The starting design is an 86-residue helical minibinder set against a DUF2622 domain-containing protein from Pseudomonas.

Target: MANYMVRVEIFKADSEEYADLHKALEALGLKRTVQGDNGVLRMPPGTYYGASSLGTYELREKVKTIAAPFSYPADPSVFVSESSDWSGWLRLA

Starting binder: ELERLLLTFPALLDDMNEDDFNFAAYSWALRRLVRRIRRNFPDEEAEEFYDFAEEQLEELVREKDSPELRELLEQFKELRARFRAS

Backbone model:
Amino acid sequence: MANYMVRVEIFKADSEEYADLHKALEALGLKRTVQGDNGVLRMPPGTYYGASSLGTYELREKVKTIAAPFSYPADPSVFVSESSDWSGWLRLA
Amino acid sequence: ELERLLLTFPALLDDMNEDDFNFAAYSWALRRLVRRIRRNFPDEEAEEFYDFAEEQLEELVREKDSPELRELLEQFKELRARFRAS
């Protein structure tokens, strides 16, 4: 089990499509928020954080496959980085 | 464009064939794919895709009979029927 920061960019999505994508990724354990010292903080748009038992490659592949239907006509961009520590300047969620 | 979306379905199937796939995440993805096909392709091509997809999902259920996969197949059929009625 490791922590990951995941950035997903999808092509020409409307607000409903983004909301559904967030639900799909949250089901996978990837949330748009992180727990800060002073409360729950909002990640930048398209940025997710969470734990997974998968490695970076396998997690990237699953996220790409899940996000693909939400991005048309272009493929989603997906970046996965394992996180041992994080620091942010973020708004309260 | 059409080829990219059609290739997404086999990828979803491969992931759903895993022993502990995430039903909720893949249900969102599959339902979105069904809508994208309906929205972006002529009815005849969309129906060809749905025929193929349903057959593949039925085969997966036969191979891996699980409550989650049965529910996912039923969600697919329900959504497909809704588009035929419109």
């Amino acid at each position: 089990m490791a922590n990951y920061m995941v950035r997903v960019e999808i092509f020409k999505a409307d607000s409903e499509e983004y909301a559904d994508l967030h639900k799909a990724l949250e089901a996978l354990g990837l949330k748009r928020t992180v727990q800060g010292d002073n409360g729950v903080l909002r990640m930048p748009p398209g940025t997710y954080y969470g734990a997974s038992s998968l490695g970076t490659y396998e997690l990237r592949e699953k996220v790409k496959t899940i996000a693909a239907p939400f991005s048309y006509p272009a493929d989603p961009s997906v970046f996965v980085s394992e996180s041992s520590d994080w620091s942010g300047w973020l708004r309260l969620a | 464009e059409l080829e990219r979306l059609l290739l997404t379905f086999p990828a979803l199937l491969d992931d759903m064939n895993e022993d502990d796939f995430n039903f909720a995440a893949y249900s969102w993805a599959l339902r979105r794919l069904v809508r994208r096909i309906r929205r972006n392709f002529p009815d005849e091509e969309a129906e060809e895709f749905y025929d193929f997809a349903e057959e593949q999902l039925e085969e997966l259920v036969r191979e891996k009979d699980s409550p989650e996969l049965r529910e996912l197949l039923e969600q697919f059929k329900e959504l497909r029927a809704r588009f035929r009625a419109s």

Binder helix 1 lies along the target's T65 to D75, while helix 2 covers target I66, P69 and F70 and reaches the helix carrying target E17 and D20. The loop between them meets target A27, L28 and K62.

Every structure and binding outcome here is a computational prediction rather than a measurement. Each mutant is made from, and compared with, the best design so far, called the baseline.

## Mutant 1: A24S

Binder A24, in helix 2, only grazes target A27. With A24S introduced, predicted affinity falls. Serine makes the same glancing contact, so the interface offers no clear explanation, though serine generally suits a helix less well.

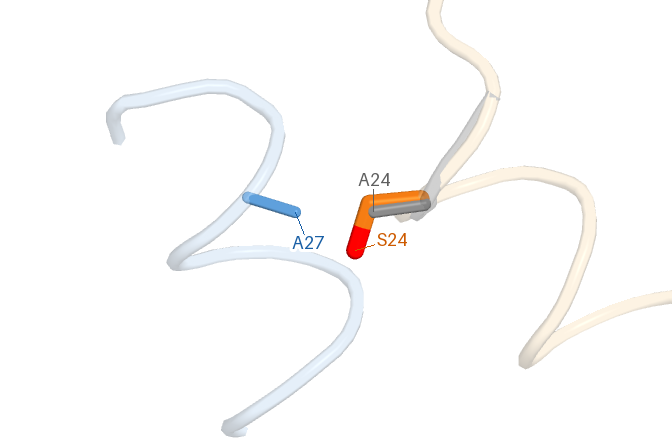
A24S near target A27, with the old side chain gray, the new one orange and target residues blue. These views use one predicted model apiece and draw its polar contacts as dashes; the text counts only contacts that most of the models share.

## Mutant 2: R4L + R32W

Binder R4 pairs with target D75 and hydrogen-bonds to the S71 backbone; binder R32 lies against target P69 and F70 and pairs with E17 and D20. This mutant is predicted to bind far more weakly than the baseline and has no reliable placement. Two hydrophobic replacements probably suit these acidic patches poorly, but their effects cannot be separated.

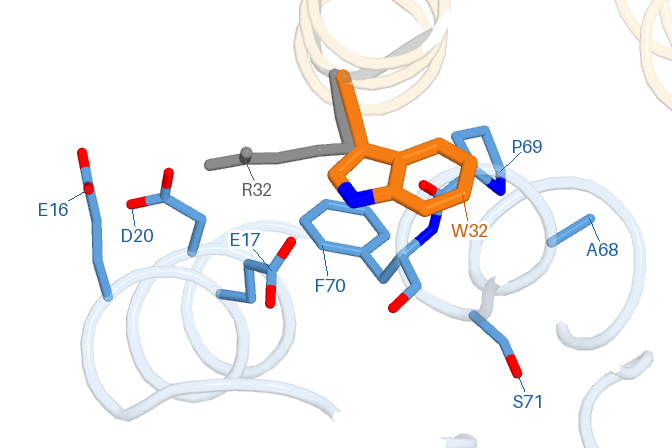
R32W, overlaid on the baseline pose, near target E17, D20, P69 and F70.

## Mutant 3: N22F

Binder N22, in the loop before helix 2, hydrogen-bonds to the backbone of target A27 and touches L28. N22F modifies the binder, and its computed affinity drops sharply. No convincing complex emerges. Phenylalanine cannot make that hydrogen bond, and its ring may be too large here.

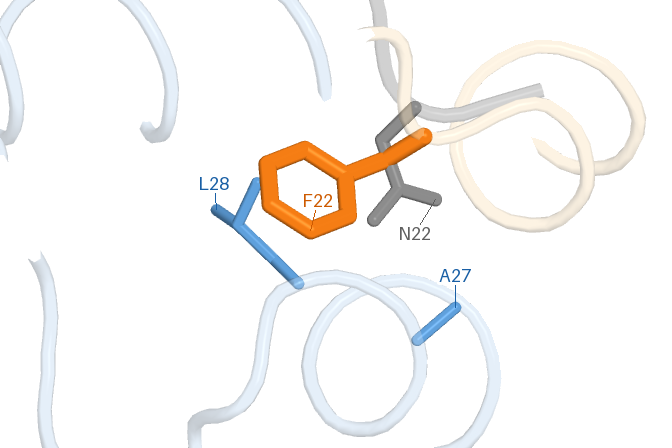
N22F beside target A27 and L28.

## Mutant 4: R39S + F41V

Binder R39, late in helix 2, forms a salt bridge with target E17, while binder F41 has no lasting target contact. With both edits, predicted affinity holds about steady, and the baseline stays. Neither new residue engages the target. The bridge seems dispensable, perhaps because binder R32 and R36 also serve that acid.

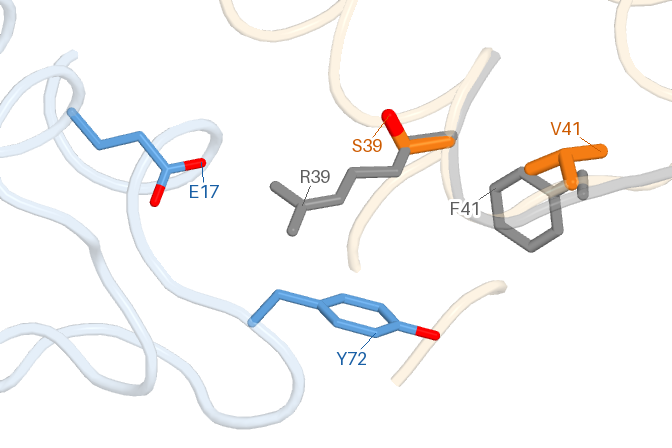
R39S + F41V with target E17 and Y72.

## Mutant 5: L33K + R36Q

In helix 2, binder L33 rests on target P69; binder R36 pairs with target E17, touches Y72 and hydrogen-bonds to the P69 and F70 backbone. This binder is expected to bind much more weakly, and its position becomes uncertain. Lysine brings charge to a nonpolar contact, while glutamine lacks arginine's reach and charge; either could be responsible.

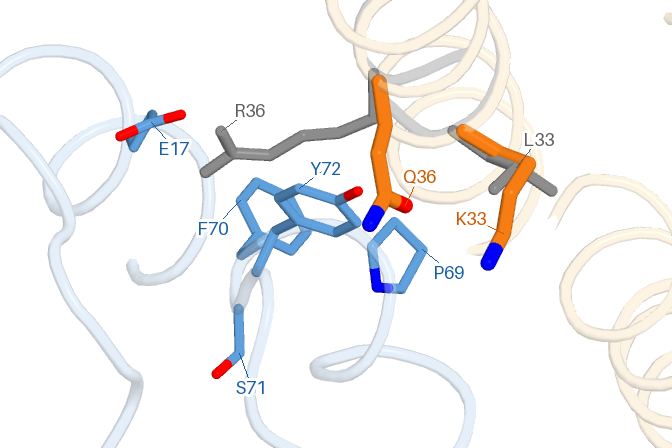
L33K + R36Q, overlaid on the baseline pose, near target E17, P69, F70 and Y72.

## Mutant 6: L5G + Y26W

Binder L5, in helix 1, touches target Y72, and binder Y26, in helix 2, covers target I66. These edits send modelled affinity steeply down, leaving no dependable binding mode. Glycine may loosen the first helix, or tryptophan may crowd target I66.

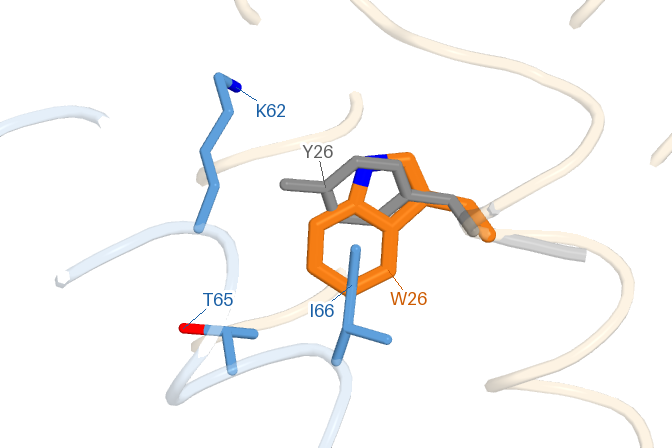
Y26W near target K62, T65 and I66.

## Mutant 7: E1W + W28Q

Binder E1 meets target P73, while binder W28, in helix 2, spreads across target D20, K23 and A24. With the pair introduced, predicted affinity falls a long way, and no clear docking remains. Losing the hydrophobic cover at 28 is a plausible cause, although the bulky new terminus may contribute.

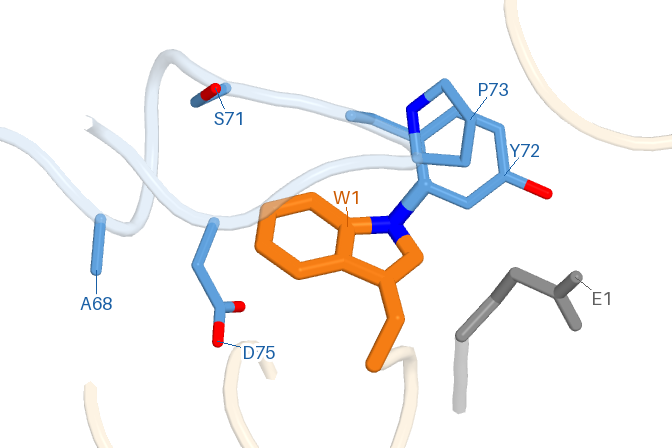
E1W near target Y72, P73 and D75.

## Mutant 8: T8D + N22Y

Binder T8, in helix 1, sits against target A68 and P69, and binder N22 holds the target A27 backbone. The mutant is computed to bind far more weakly and finds no settled orientation. An aromatic at 22 echoes N22F and might suffice, but aspartate also puts charge against a nonpolar patch.

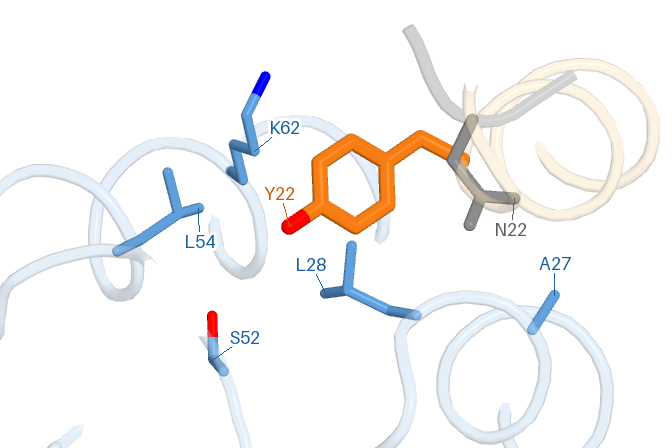
N22Y near target A27, L28 and K62.

## Mutant 9: R32Q

Binder R32 bridges to target E17 and D20 while lying on P69 and F70. Through R32Q, predicted affinity rises, and this becomes the baseline.

Glutamine keeps the packing and hydrogen-bonds to target E17 and the P69 backbone. Binder R35 now pairs with target D20, and binder R36 trades its bond to the target P69 backbone for one to the K12 backbone. A shorter, neutral side chain probably fits this arginine-rich face better, leaving its neighbours to handle the acids.

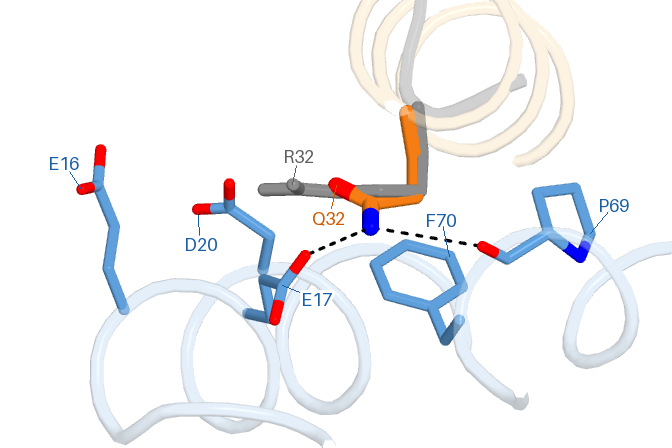
R32Q among target E17, D20, P69 and F70.

## Mutant 10: L12F + D15E

In helix 1, binder L12 contacts target T65, and binder D15 forms a salt bridge with target K62. With these edits, expected affinity falls heavily, and the model cannot place the binder with confidence. Each edit keeps the general chemistry but adds size, suggesting that space is tight at one or both sites.

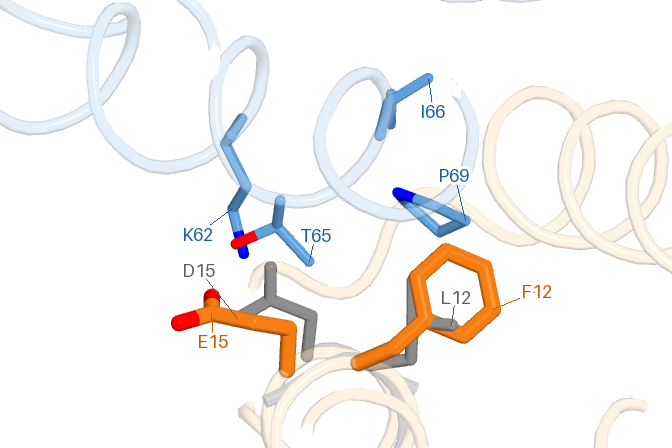
L12F + D15E near target K62, T65, I66 and P69.

## Mutant 11: L12Q + N40I

Binder L12 lies on target T65; binder N40, ending helix 2, touched target Y72 in the starting design. This binder is predicted to bind much more weakly, without a trustworthy pose. Leucine may supply both the right size and a nonpolar surface, though neither edit at 12 is tested alone, and β-branched isoleucine could disturb the helix end.

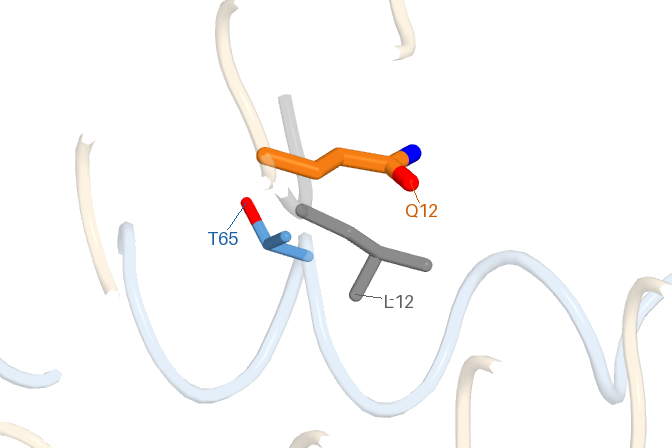
L12Q, overlaid on the baseline pose, beside target T65.

## Mutant 12: E18A + Q32E

Binder E18, in the loop, pairs with target K62 but also lies near target E58; binder Q32 hydrogen-bonds to target E17 and the P69 backbone. The edits lower computed affinity drastically, and the docking is unresolved. Alanine cannot form a salt bridge, while glutamate at 32 would face an acid and cannot donate glutamine's hydrogen bonds.

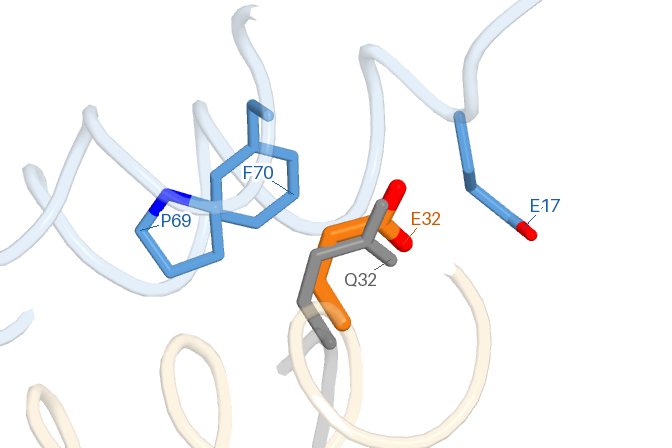
Q32E near target E17, P69 and F70.

## Mutant 13: E18S

Here only binder E18, the partner of target K62, changes. With serine introduced, predicted affinity falls sharply. S18 has no persistent target contact. The salt bridge apparently outweighs any repulsion from target E58, and its loss could also account for the previous mutant.

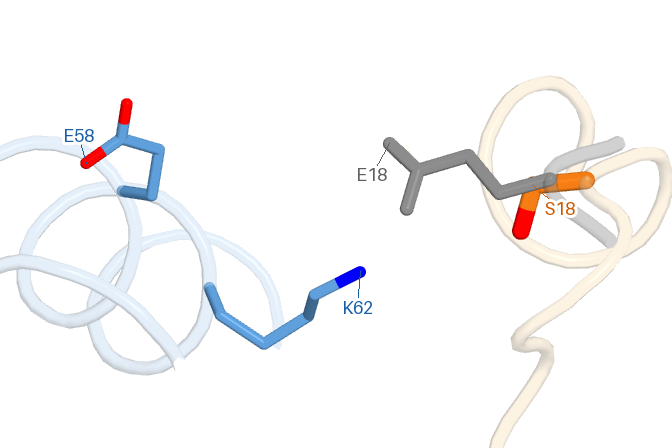
E18S near target E58 and K62.

## Mutant 14: E1S + L72V

Binder E1 rests against target P73, whereas binder L72, in helix 4, makes no regular target contact. This mutant is modelled to bind more strongly, and both edits enter the baseline.

The backbone of binder S1 hydrogen-bonds to that of target P73; binder V72 stays out of the interface. A small residue may let the terminus settle closer, but an indirect contribution from valine cannot be excluded.

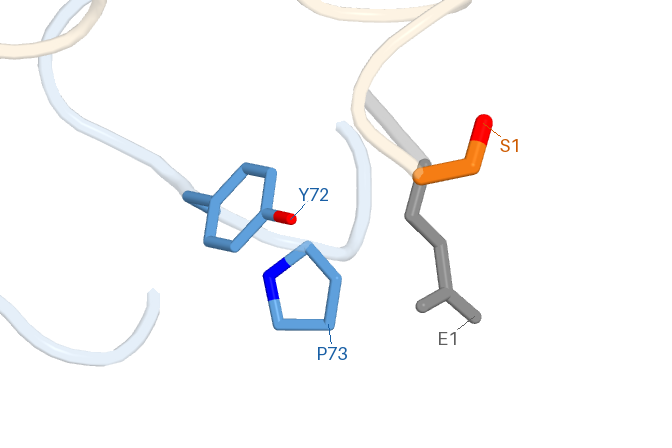
E1S beside target Y72 and P73.

## Mutant 15: L5M + T8E

Binder L5 now only brushes target P69 and Y72, while binder T8 sits on target A68 and P69. The pair brings a large fall in predicted affinity, with no well-defined complex. As with T8D, an acid may be unwelcome on this patch near target D75, but both acids come with a second edit.

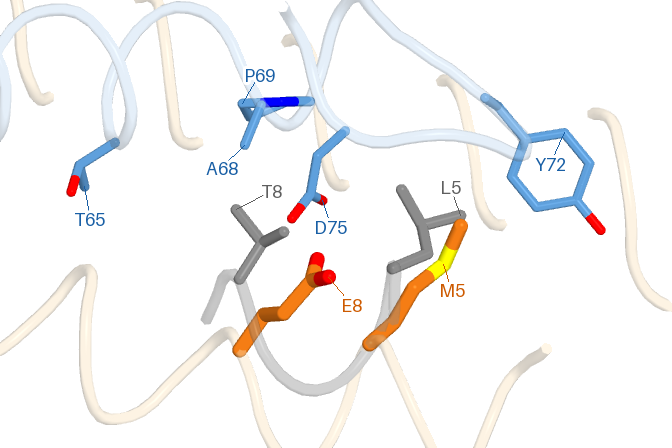
L5M + T8E, overlaid on the baseline pose, near target A68, P69, Y72 and D75.

## Mutant 16: L5A

This edit shortens binder L5, with its light contact to target P69 and Y72. Expected affinity is essentially unchanged, so the baseline stays.

Alanine loses the contact. Nearby, binder S1 loses its bond to target P73 and binder L2 leaves target Y72, while binder R4 packs less against target D75 but bonds to the A68 backbone. The leucine seems to contribute little, which shifts suspicion in mutant 6 toward Y26W or glycine's flexibility.

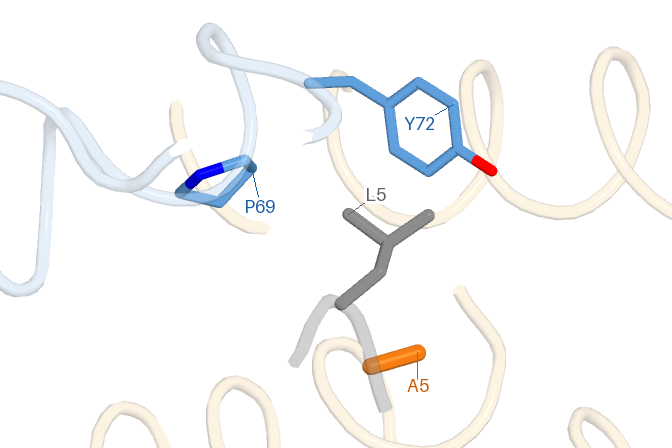
L5A near target P69 and Y72.

## Mutant 17: W28I + A53M

Binder W28 covers target D20, K23 and A24; binder A53, in helix 3, is outside the interface. This binder is predicted to bind more strongly, and both edits are carried forward.

Isoleucine covers the same residues, and methionine makes no steady target contact. Binder N22 and A25 gain packing on target A27 and L28 respectively, and binder R36 regains the target P69 backbone. Binder R35 loses contacts with target E16 and E17, and binder R39 with target D14. A compact hydrophobe may seat helix 2 better, although A53M could help from within the binder.

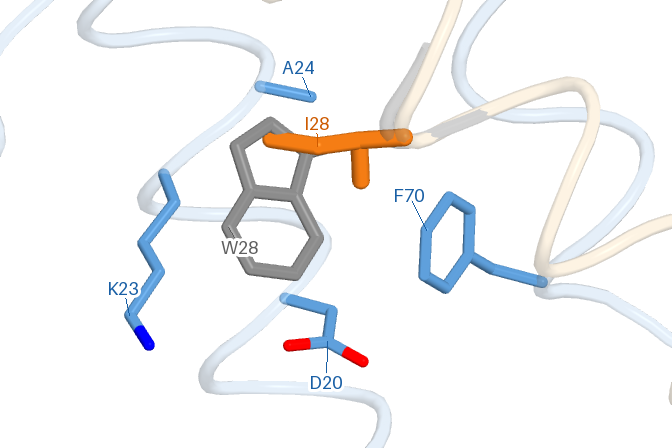
W28I against target D20, K23, A24 and F70.

## Mutant 18: T8R

Binder T8 still lies on target A68 and P69. With T8R, computed affinity stays about level, and the baseline is retained.

Arginine pairs with target D75 and hydrogen-bonds to the A68 and S71 backbone, but gives up packing on P69. Binder S1 shifts its bond from target P73 to Y72, binder R4 loses packing on target D75, and binder Q32 loses the target P69 backbone. Gains and losses appear to cancel. Position 8 can therefore hold a long, charged residue, so any trouble with acids probably reflects the sign of their charge.

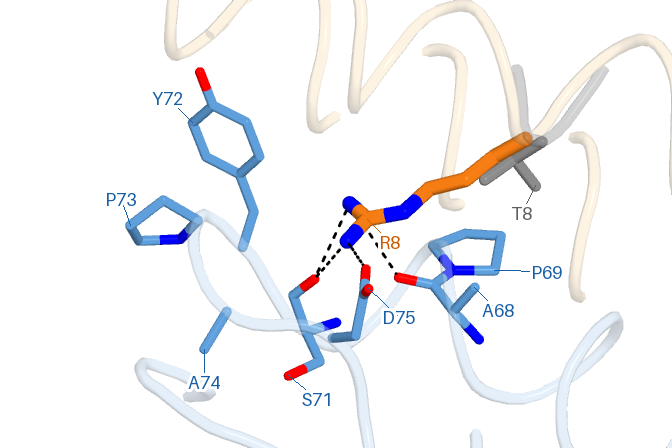
T8R near target A68, P69, S71 and D75.

## What the target wants

The best design is mutant 17, carrying E1S + W28I + R32Q + A53M + L72V. It is predicted to bind far more strongly than the start, with a confidently modelled interface.

Final binder: SLERLLLTFPALLDDMNEDDFNFAAYSIALRQLVRRIRRNFPDEEAEEFYDFMEEQLEELVREKDSPELREVLEQFKELRARFRAS

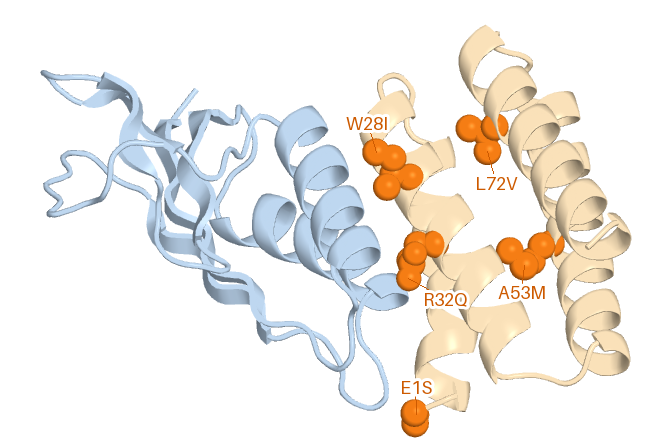
The final complex, with the target pale blue, the binder pale orange and side chains changed from the start as orange spheres.

The predictions favor nonpolar cover along target T65 to P69, supplied by binder T8, L12, Y26, A29 and L33, and a compact hydrophobe at binder 28 against target D20, K23 and A24. Around this they favor matched charges: binder D15 and E18 for target K62, binder R4 for target D75, and binder R35 and R36 for target D20 and E17.

Single edits give the clearest guidance: keep glutamate at binder 18, asparagine at 22 for the target A27 backbone, and alanine at 24, and use glutamine at 32 between target E17 and P69. A small first residue may also help. Binder positions 5 and 39 look tolerant, and 8 accepts arginine.

The predictions argue against an aromatic at binder 22 and serine at 18 or 24. Less certainly, since these edits come in pairs, they disfavor acids at 8 or 32, extra bulk at 12, 15, 26 or 32, polar replacements at 12, 28 or 33, and loss of the arginines at 4 or 36.